# Editing a minibinder against a bacterial DUF1579 domain-containing protein

The target is a bacterial DUF1579 domain-containing protein.

Target sequence: MDTPKPSAGHLLLEKLSGSWEGEETMHPSQWDPKGGVAVGRNKHRVSLGGFALLSDYEQERDGTITFTGHGVYTYDPNEDHYTLHWFDCMGSPPEVFVGGFEGDVLTLAHDGPGMHARMTYDLSTPGIMKGMMEMSPDGAEWKVLFEAVYKRT

Starting binder sequence: MSEEDRELLAELRRLYEELLAELMELMFGDTSGEGDEDAEARARAANATYWAMQDVRAAIFKLLQ

Computed backbone of the complex, before any changes:
């Protein structure tokens, strides 16, 4: 029996691979469209024989690192969905996001009681990854918490 | 980590949760009867709360180093 090989869905994770850096901007409303900035850095590497993508994230504010996280992206070919397990430096319980691609746009959502979070990564422009984080109390009304434009470095 | 540091960490985690709850209320709470100046004030408060949350997160990060 041959060694298992990554499916087409696993290979799509390669769109996220590489080192990414860019500004992250809070986006609270039309009255304060520039709510402040931080720099985000994402290192994404394909690992585990092509079956996972590992993510290392750091946020910098005013020249100092203020937050770090780690993520593991996987794909389930039976359910045809993507999963991100997210771990942070605050010691919080791991969070699980589930979703998929629509073209070059990956959307991943976490659903908890009274707190829904949704991340979107738009990779349609080569060398650019546009991020967006949205929140919702009920899974129906969504508002943008922050946006980011990362460039491949 | 000292006992003092553990107590500080617990306080910072509680503050973070309180700020998150405040942010959710500011973003999604009842706006009945609000005019444009009230909406602007709420948006500024949400922004300030968000960055206060990031400051608390940074303090936790520093404490855990």

Every structure here is a prediction, and every effect on binding was computed from those structures rather than measured.

## The end of helix 1 and the body of helix 2

The first mutant changed the binder's F to N at position 28 and A to L at position 58, and computed binding went down sharply. In the parent (the best design so far, here the starting one), F28 on helix 1 lay against target M135, S136, P137, E141 and K143, while A58 on helix 2 met target T66. The mutant could not be placed reliably. Losing a broad aromatic surface or crowding T66 could each be responsible, and neither edit was kept.

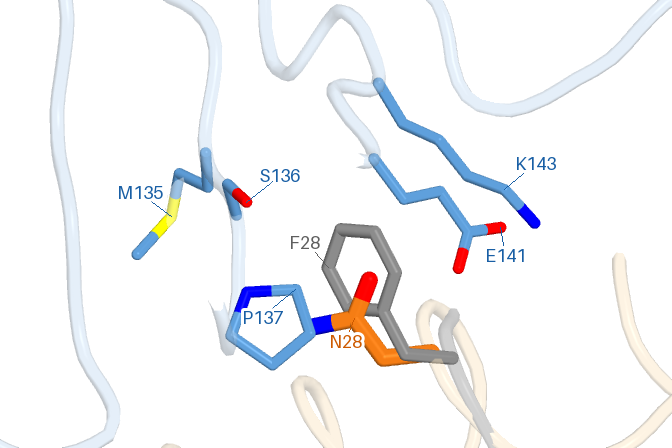
F to N at position 28, laid onto the parent's pose near target M135, P137 and K143, with the old side chain gray, the new one orange and target residues blue. In every panel, a dashed line is a polar contact in that particular model; a bond that most other predictions lack is treated as absent in the text.

Combining F to Y at position 28 with R to K at position 57 was predicted to impair binding severely. The parent's R57, on helix 2, hydrogen-bonded to target Q59 and rested against target F67 and M90. Lysine keeps the charge but has less reach and no flat guanidinium group, while tyrosine adds a hydroxyl that needs room and a partner. With no trustworthy pose, the blame could not be divided.

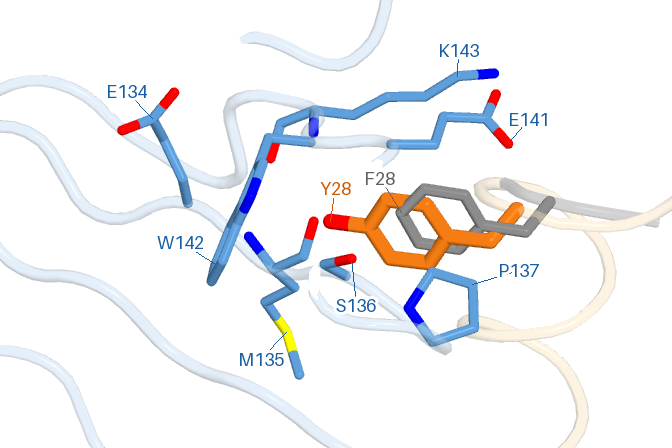
F to Y at position 28, laid onto the parent's pose near target M135, P137 and K143.

With I to R at position 60 and L to A at position 64, the next mutant underperformed in silico. Both original side chains, near the end of helix 2, leaned on target M90. The mutant's placement was uncertain, but adding a charge and shortening a leucine may have stripped nonpolar cover from that methionine.

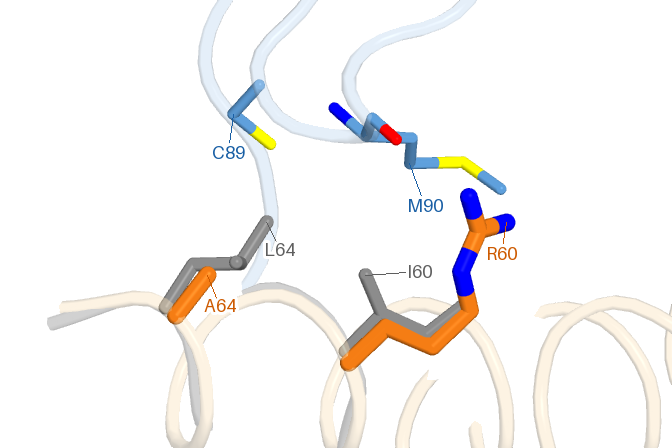
I to R at position 60 and L to A at position 64, laid onto the parent's pose beside target C89 and M90.

## Helix 2 near target M26 and D32

Changing N to S at position 47 was predicted to be harmless. The binder's N47 had only grazed target M26, D32 and G35. Serine made a hydrogen bond to D32, and binder M27 settled against target K143, yet neither brought a net gain. A hydrogen bond at an edge may do little more than replace one to water, and the parent was retained.

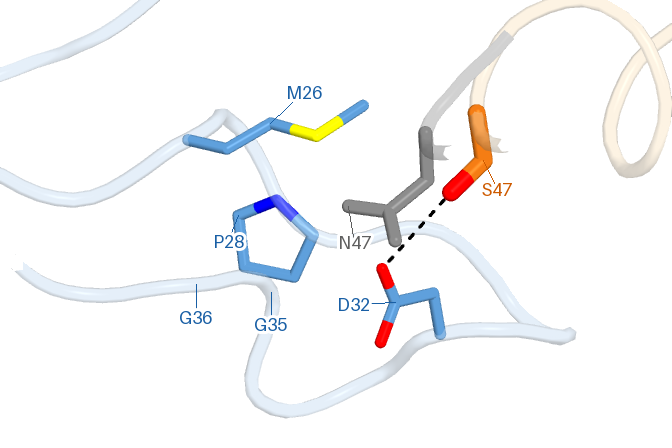
N to S at position 47, with target M26, D32 and G35.

Computed binding also held level after A to E at position 46. The alanine had brushed target M26, and the glutamate merely brushed target H27, while binder M27 again gained contact with target K143. Position 46 seemed peripheral enough to accept a charge, but the edit was not carried forward.

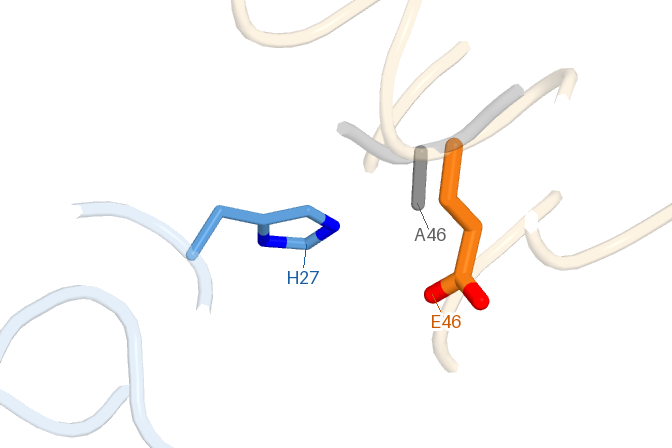
A to E at position 46, beside target H27.

## The nonpolar faces of both helices

Predicted binding was weaker with L to I at position 20 and F to W at position 61. In the parent, L20 on helix 1 touched target M115, and F61 on helix 2 sat against target I65, T66, T68 and C89. Isoleucine branches closer to the backbone and tryptophan is bulkier, so either might have spoiled a close fit. No dependable pose emerged to show which.

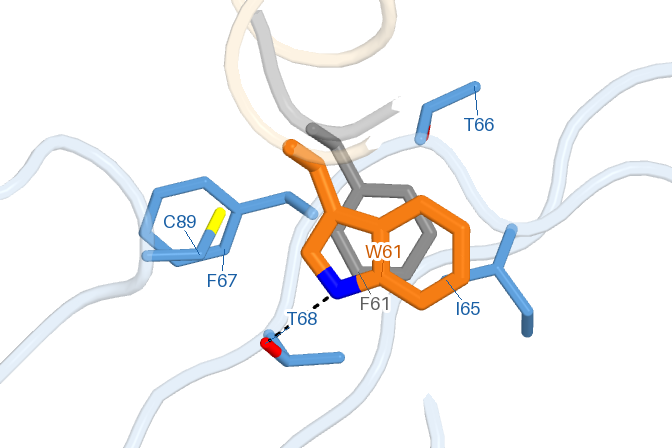
F to W at position 61, with target I65, T66, F67, T68 and C89.

The pair M to D at position 27 and F to Y at position 61 was predicted to be harmful. The binder's M27 had lain against target L145 and formed a backbone hydrogen bond with target K143. Aspartate is short, charged and poorly suited to covering a leucine, and tyrosine would bring a hydroxyl into the site of F61. Both explanations remained tentative because the binding mode was unresolved.

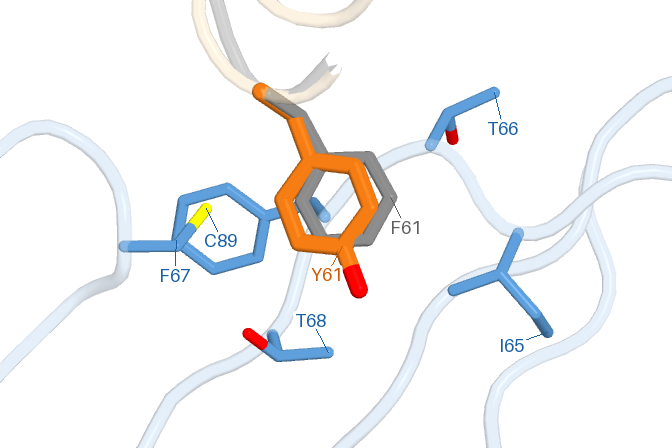
F to Y at position 61, laid onto the parent's pose near target I65, T66, T68 and C89.

A mutant carrying N to M at position 47 and W to L at position 51 underperformed the parent in silico. The binder's W51 had spread across target M26, G35, G36, V37 and R61 and hydrogen-bonded to the G35 backbone. Glycines leave backbone exposed for a flat ring to lie on, and leucine offers neither that ring nor a side-chain hydrogen bond donor. This was a plausible cause, although the pose was uncertain and the methionine was never tested alone.

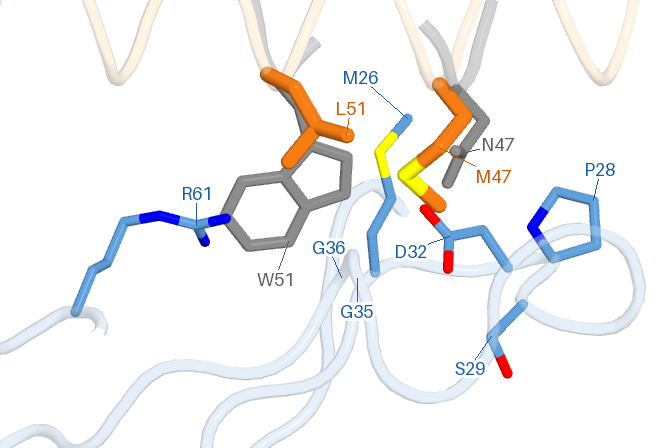
W to L at position 51 and N to M at position 47, with target M26, D32, G35, G36 and R61.

On its own, A to N at position 58 lowered computed binding. The alanine had sat against target T66, and the asparagine mutant had no reliable placement. Together with the earlier leucine mutant, this suggested that helix 2 passes too close to the target here to admit a larger side chain.

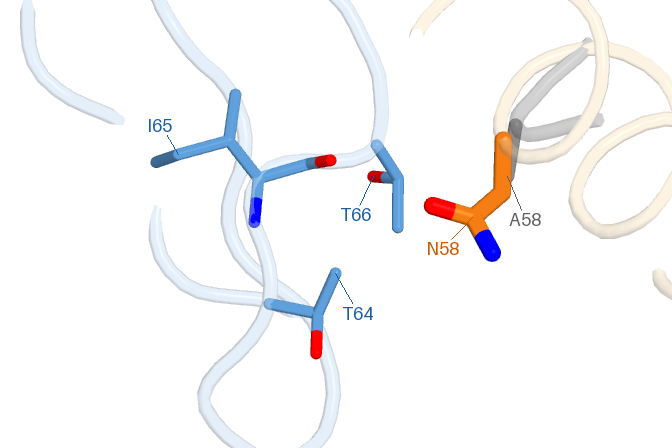
A to N at position 58, near target T64, I65 and T66.

## Helix 2 beside target W31 and R61

The edit A to S at position 43 left predicted binding essentially unchanged. Alanine and serine both rested against target W31, so the added hydroxyl apparently neither disturbed nor strengthened the contact. The parent kept its alanine.

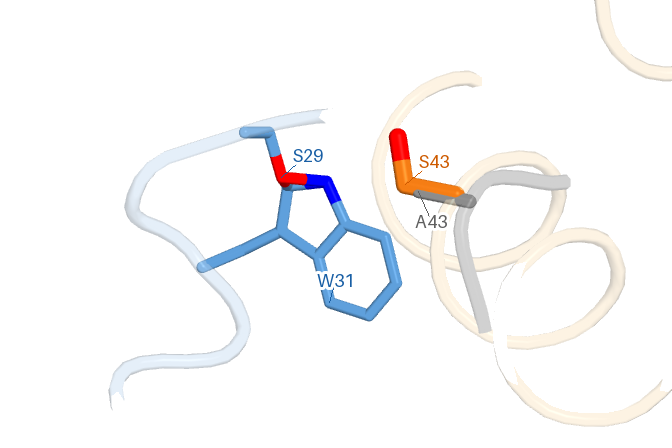
A to S at position 43, with target S29 and W31.

Changing Q to M at position 54 was predicted to improve binding. The glutamine, in the middle of helix 2, had only skimmed target Q59 and R61, whereas M54 formed a backbone hydrogen bond with R61. Methionine's side chain is a poor hydrogen bond partner, so it may have helped indirectly, by letting the helix sit more snugly without burying a polar amide. This mutant became the parent.

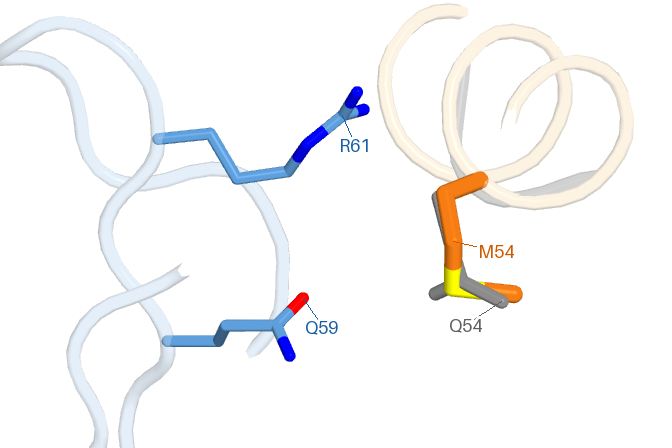
Q to M at position 54, with target Q59 and R61.

## Contacts around target F67 and M90

Predicted binding was far weaker after M to Q at position 54 and F to W at position 61. The parent's M54 had supplied the backbone bond to target R61, and its F61 touched target I65, T66, F67, T68 and C89. This mutant, which could not be positioned with confidence, amounted to the starting design plus W61. Undoing the previous gain probably explained part of the fall, and its size suggested that tryptophan also fitted poorly.

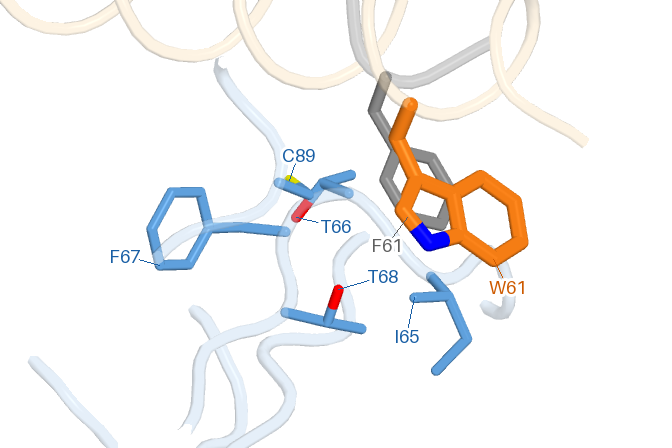
F to W at position 61, among target I65, T66, F67, T68 and C89.

Computed binding dropped steeply with Y to F at position 50 and R to Q at position 57. The binder's Y50, on helix 2, had covered target M26 and L145, and phenylalanine would keep the ring but lose the hydroxyl. Glutamine would remove the charge and reach with which R57 met target Q59, F67 and M90. The pose was unresolved, and although both mutants lacking R57 fared badly, each carried another edit.

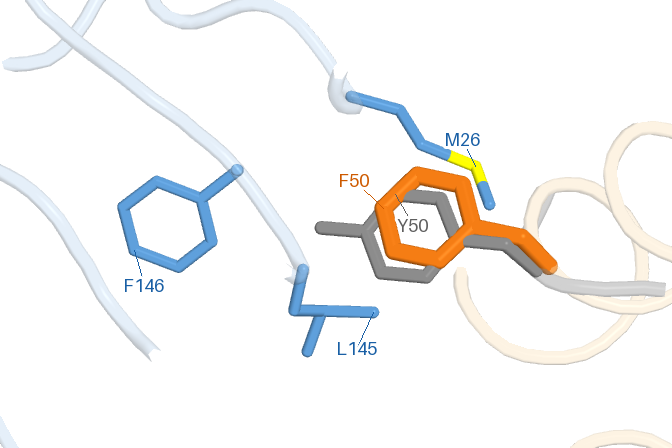
Y to F at position 50, laid onto the parent's pose near target M26, L145 and F146.

Together, R to E at position 13 and L to M at position 20 were predicted to be very harmful. On helix 1, R13 had hydrogen-bonded to the backbone of target M90, but E13 found no lasting partner. Glutamate cannot donate a hydrogen bond to a backbone carbonyl, which may have released this part of the helix. The binder adopted a different pose, with M20 against target P137, whereas L20 had met target M115.

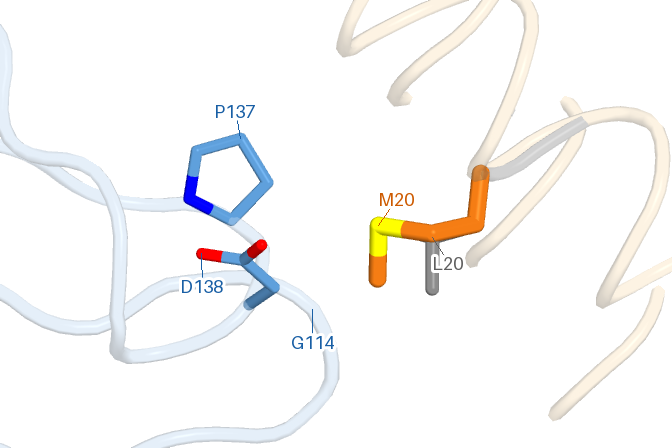
L to M at position 20, with the old binder laid onto the new pose near target G114, P137 and D138.

## The target's P137 loop and W31

The single edit F to R at position 28 was predicted to impair binding. Where phenylalanine had covered target M135, S136, P137, E141 and K143, arginine only grazed P137. Binder M27 lost its backbone bond to K143, and binder L20 moved from target M115 to M135. A flexible, charged side chain apparently could not anchor the end of helix 1 as the ring had.

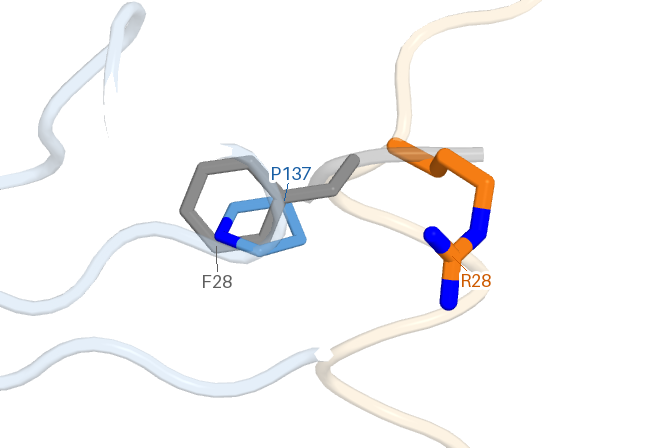
F to R at position 28, with the old binder laid onto the new pose beside target P137.

Trimming E to A at position 40 made no real difference in silico. The glutamate, early in helix 2, had touched target W31, and alanine kept no consistent contact. Binder W51 meanwhile gained a hydrogen bond to the backbone of target G36. Either the lost contact mattered little or the new bond offset it, and the parent stayed as it was.

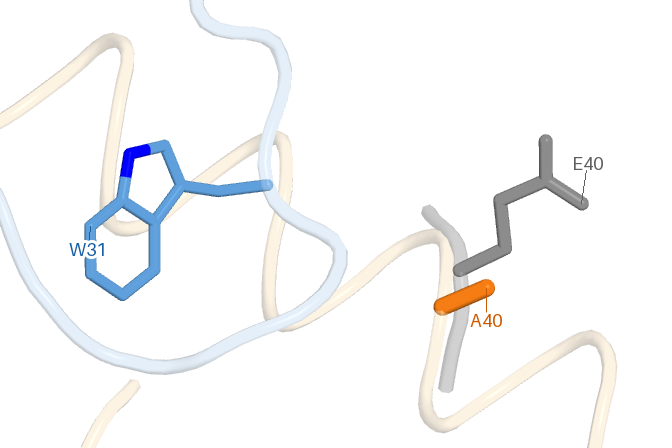
E to A at position 40, beside target W31.

When F to R at position 28 came with A to E at position 46, computed binding was about equal to the parent's. The pose shifted, allowing R28 to lie against target P137 and hydrogen-bond to the backbone of target G114, while E46 formed a salt bridge with target K143. Binder M27, Y50 and M54 gained contacts with target P137, H27 and M26, respectively. Binder L20 left target M115, W51 left target V37, and M27 lost its backbone bond to K143.

Since R28 alone was predicted to be harmful, E46 appeared to compensate, though it had been neutral on the earlier parent. An edit's value can depend on its companions. Neither was kept.

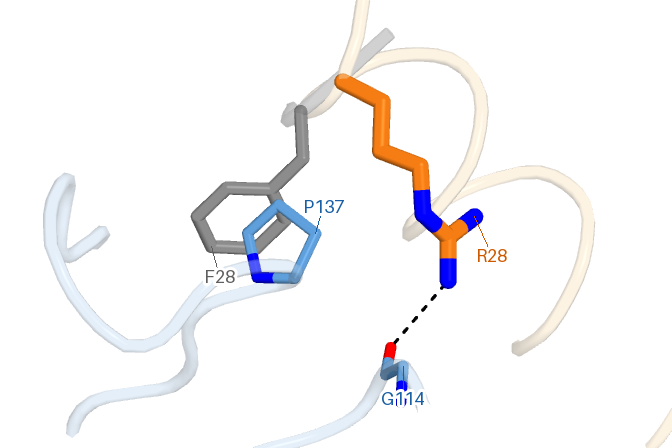
F to R at position 28, with the old binder laid onto the new pose near target G114 and P137.

## Both helices at target C89 and M90

With R to Y at position 13 and L to R at position 64, computed binding went up greatly. Y13 preserved the hydrogen bond to the backbone of target M90 and also laid its ring against that residue. R64 only brushed target C89, as L64 had in this parent. Elsewhere, binder M54 nestled against target R61, and binder A43 lost contact with target W31. The contacts pointed to tyrosine, since aromatic rings pair well with methionine, but neither edit was tested alone. Both were kept.

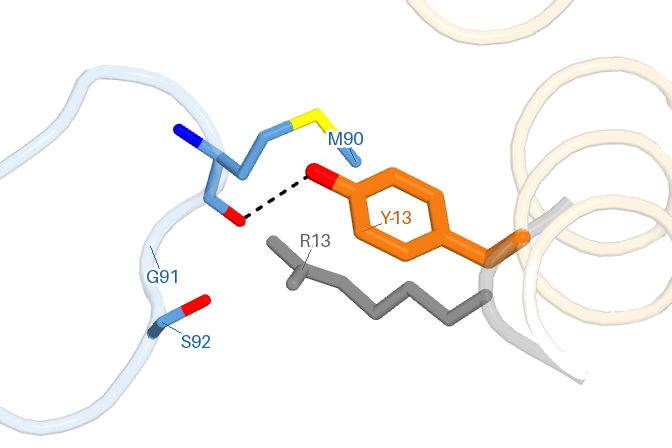
R to Y at position 13, with target M90, G91 and S92.

## What the target asks of a binder

That last mutant was the best design overall, carrying Y13, M54 and R64. It far outperformed the starting design in silico, and its interface was predicted with confidence.

Final binder sequence: MSEEDRELLAELYRLYEELLAELMELMFGDTSGEGDEDAEARARAANATYWAMMDVRAAIFKLRQ

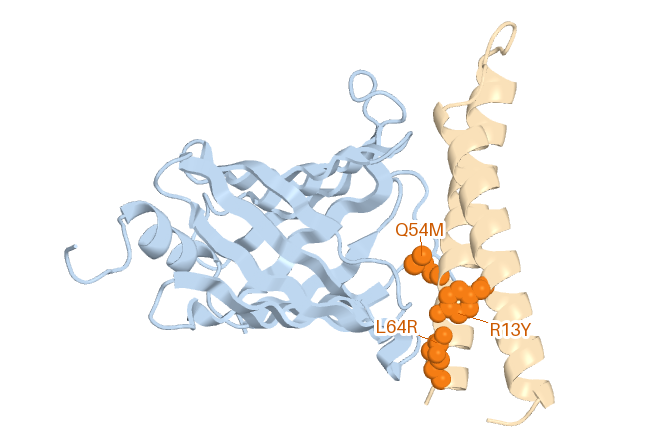
The final complex, with the target pale blue, the binder pale orange and side chains that differ from the start shown as orange spheres.

The predictions favored surrounding target M90 with binder Y13, Y16, R57 and I60, with a hydrogen bond donor at position 13. Further along helix 1, they favored nonpolar side chains: M24 against target M115 and M135, M27 against target L145, and F28 across the target's P137 loop.

On helix 2, the favored design placed aromatic Y50 and W51 around target M26, with W51 extending over the target's G35 to A38. Binder M54 lay against target R61, which also formed a salt bridge with binder D55. The long R57 reached target Q59, the small A58 fitted against target T66, and F61 filled the site formed by target I65 to T68 and C89. Binder positions 40, 43, 46 and 47 tolerated single edits without predicted gain.

The predictions argued most directly against enlarging A58 or replacing F28 with arginine without a compensating edit. On the less certain evidence of paired edits, they also disfavored acidic residues at positions 13 and 27, a charge at 60, a smaller side chain at 51, replacing R57, and a larger or more polar ring at 61.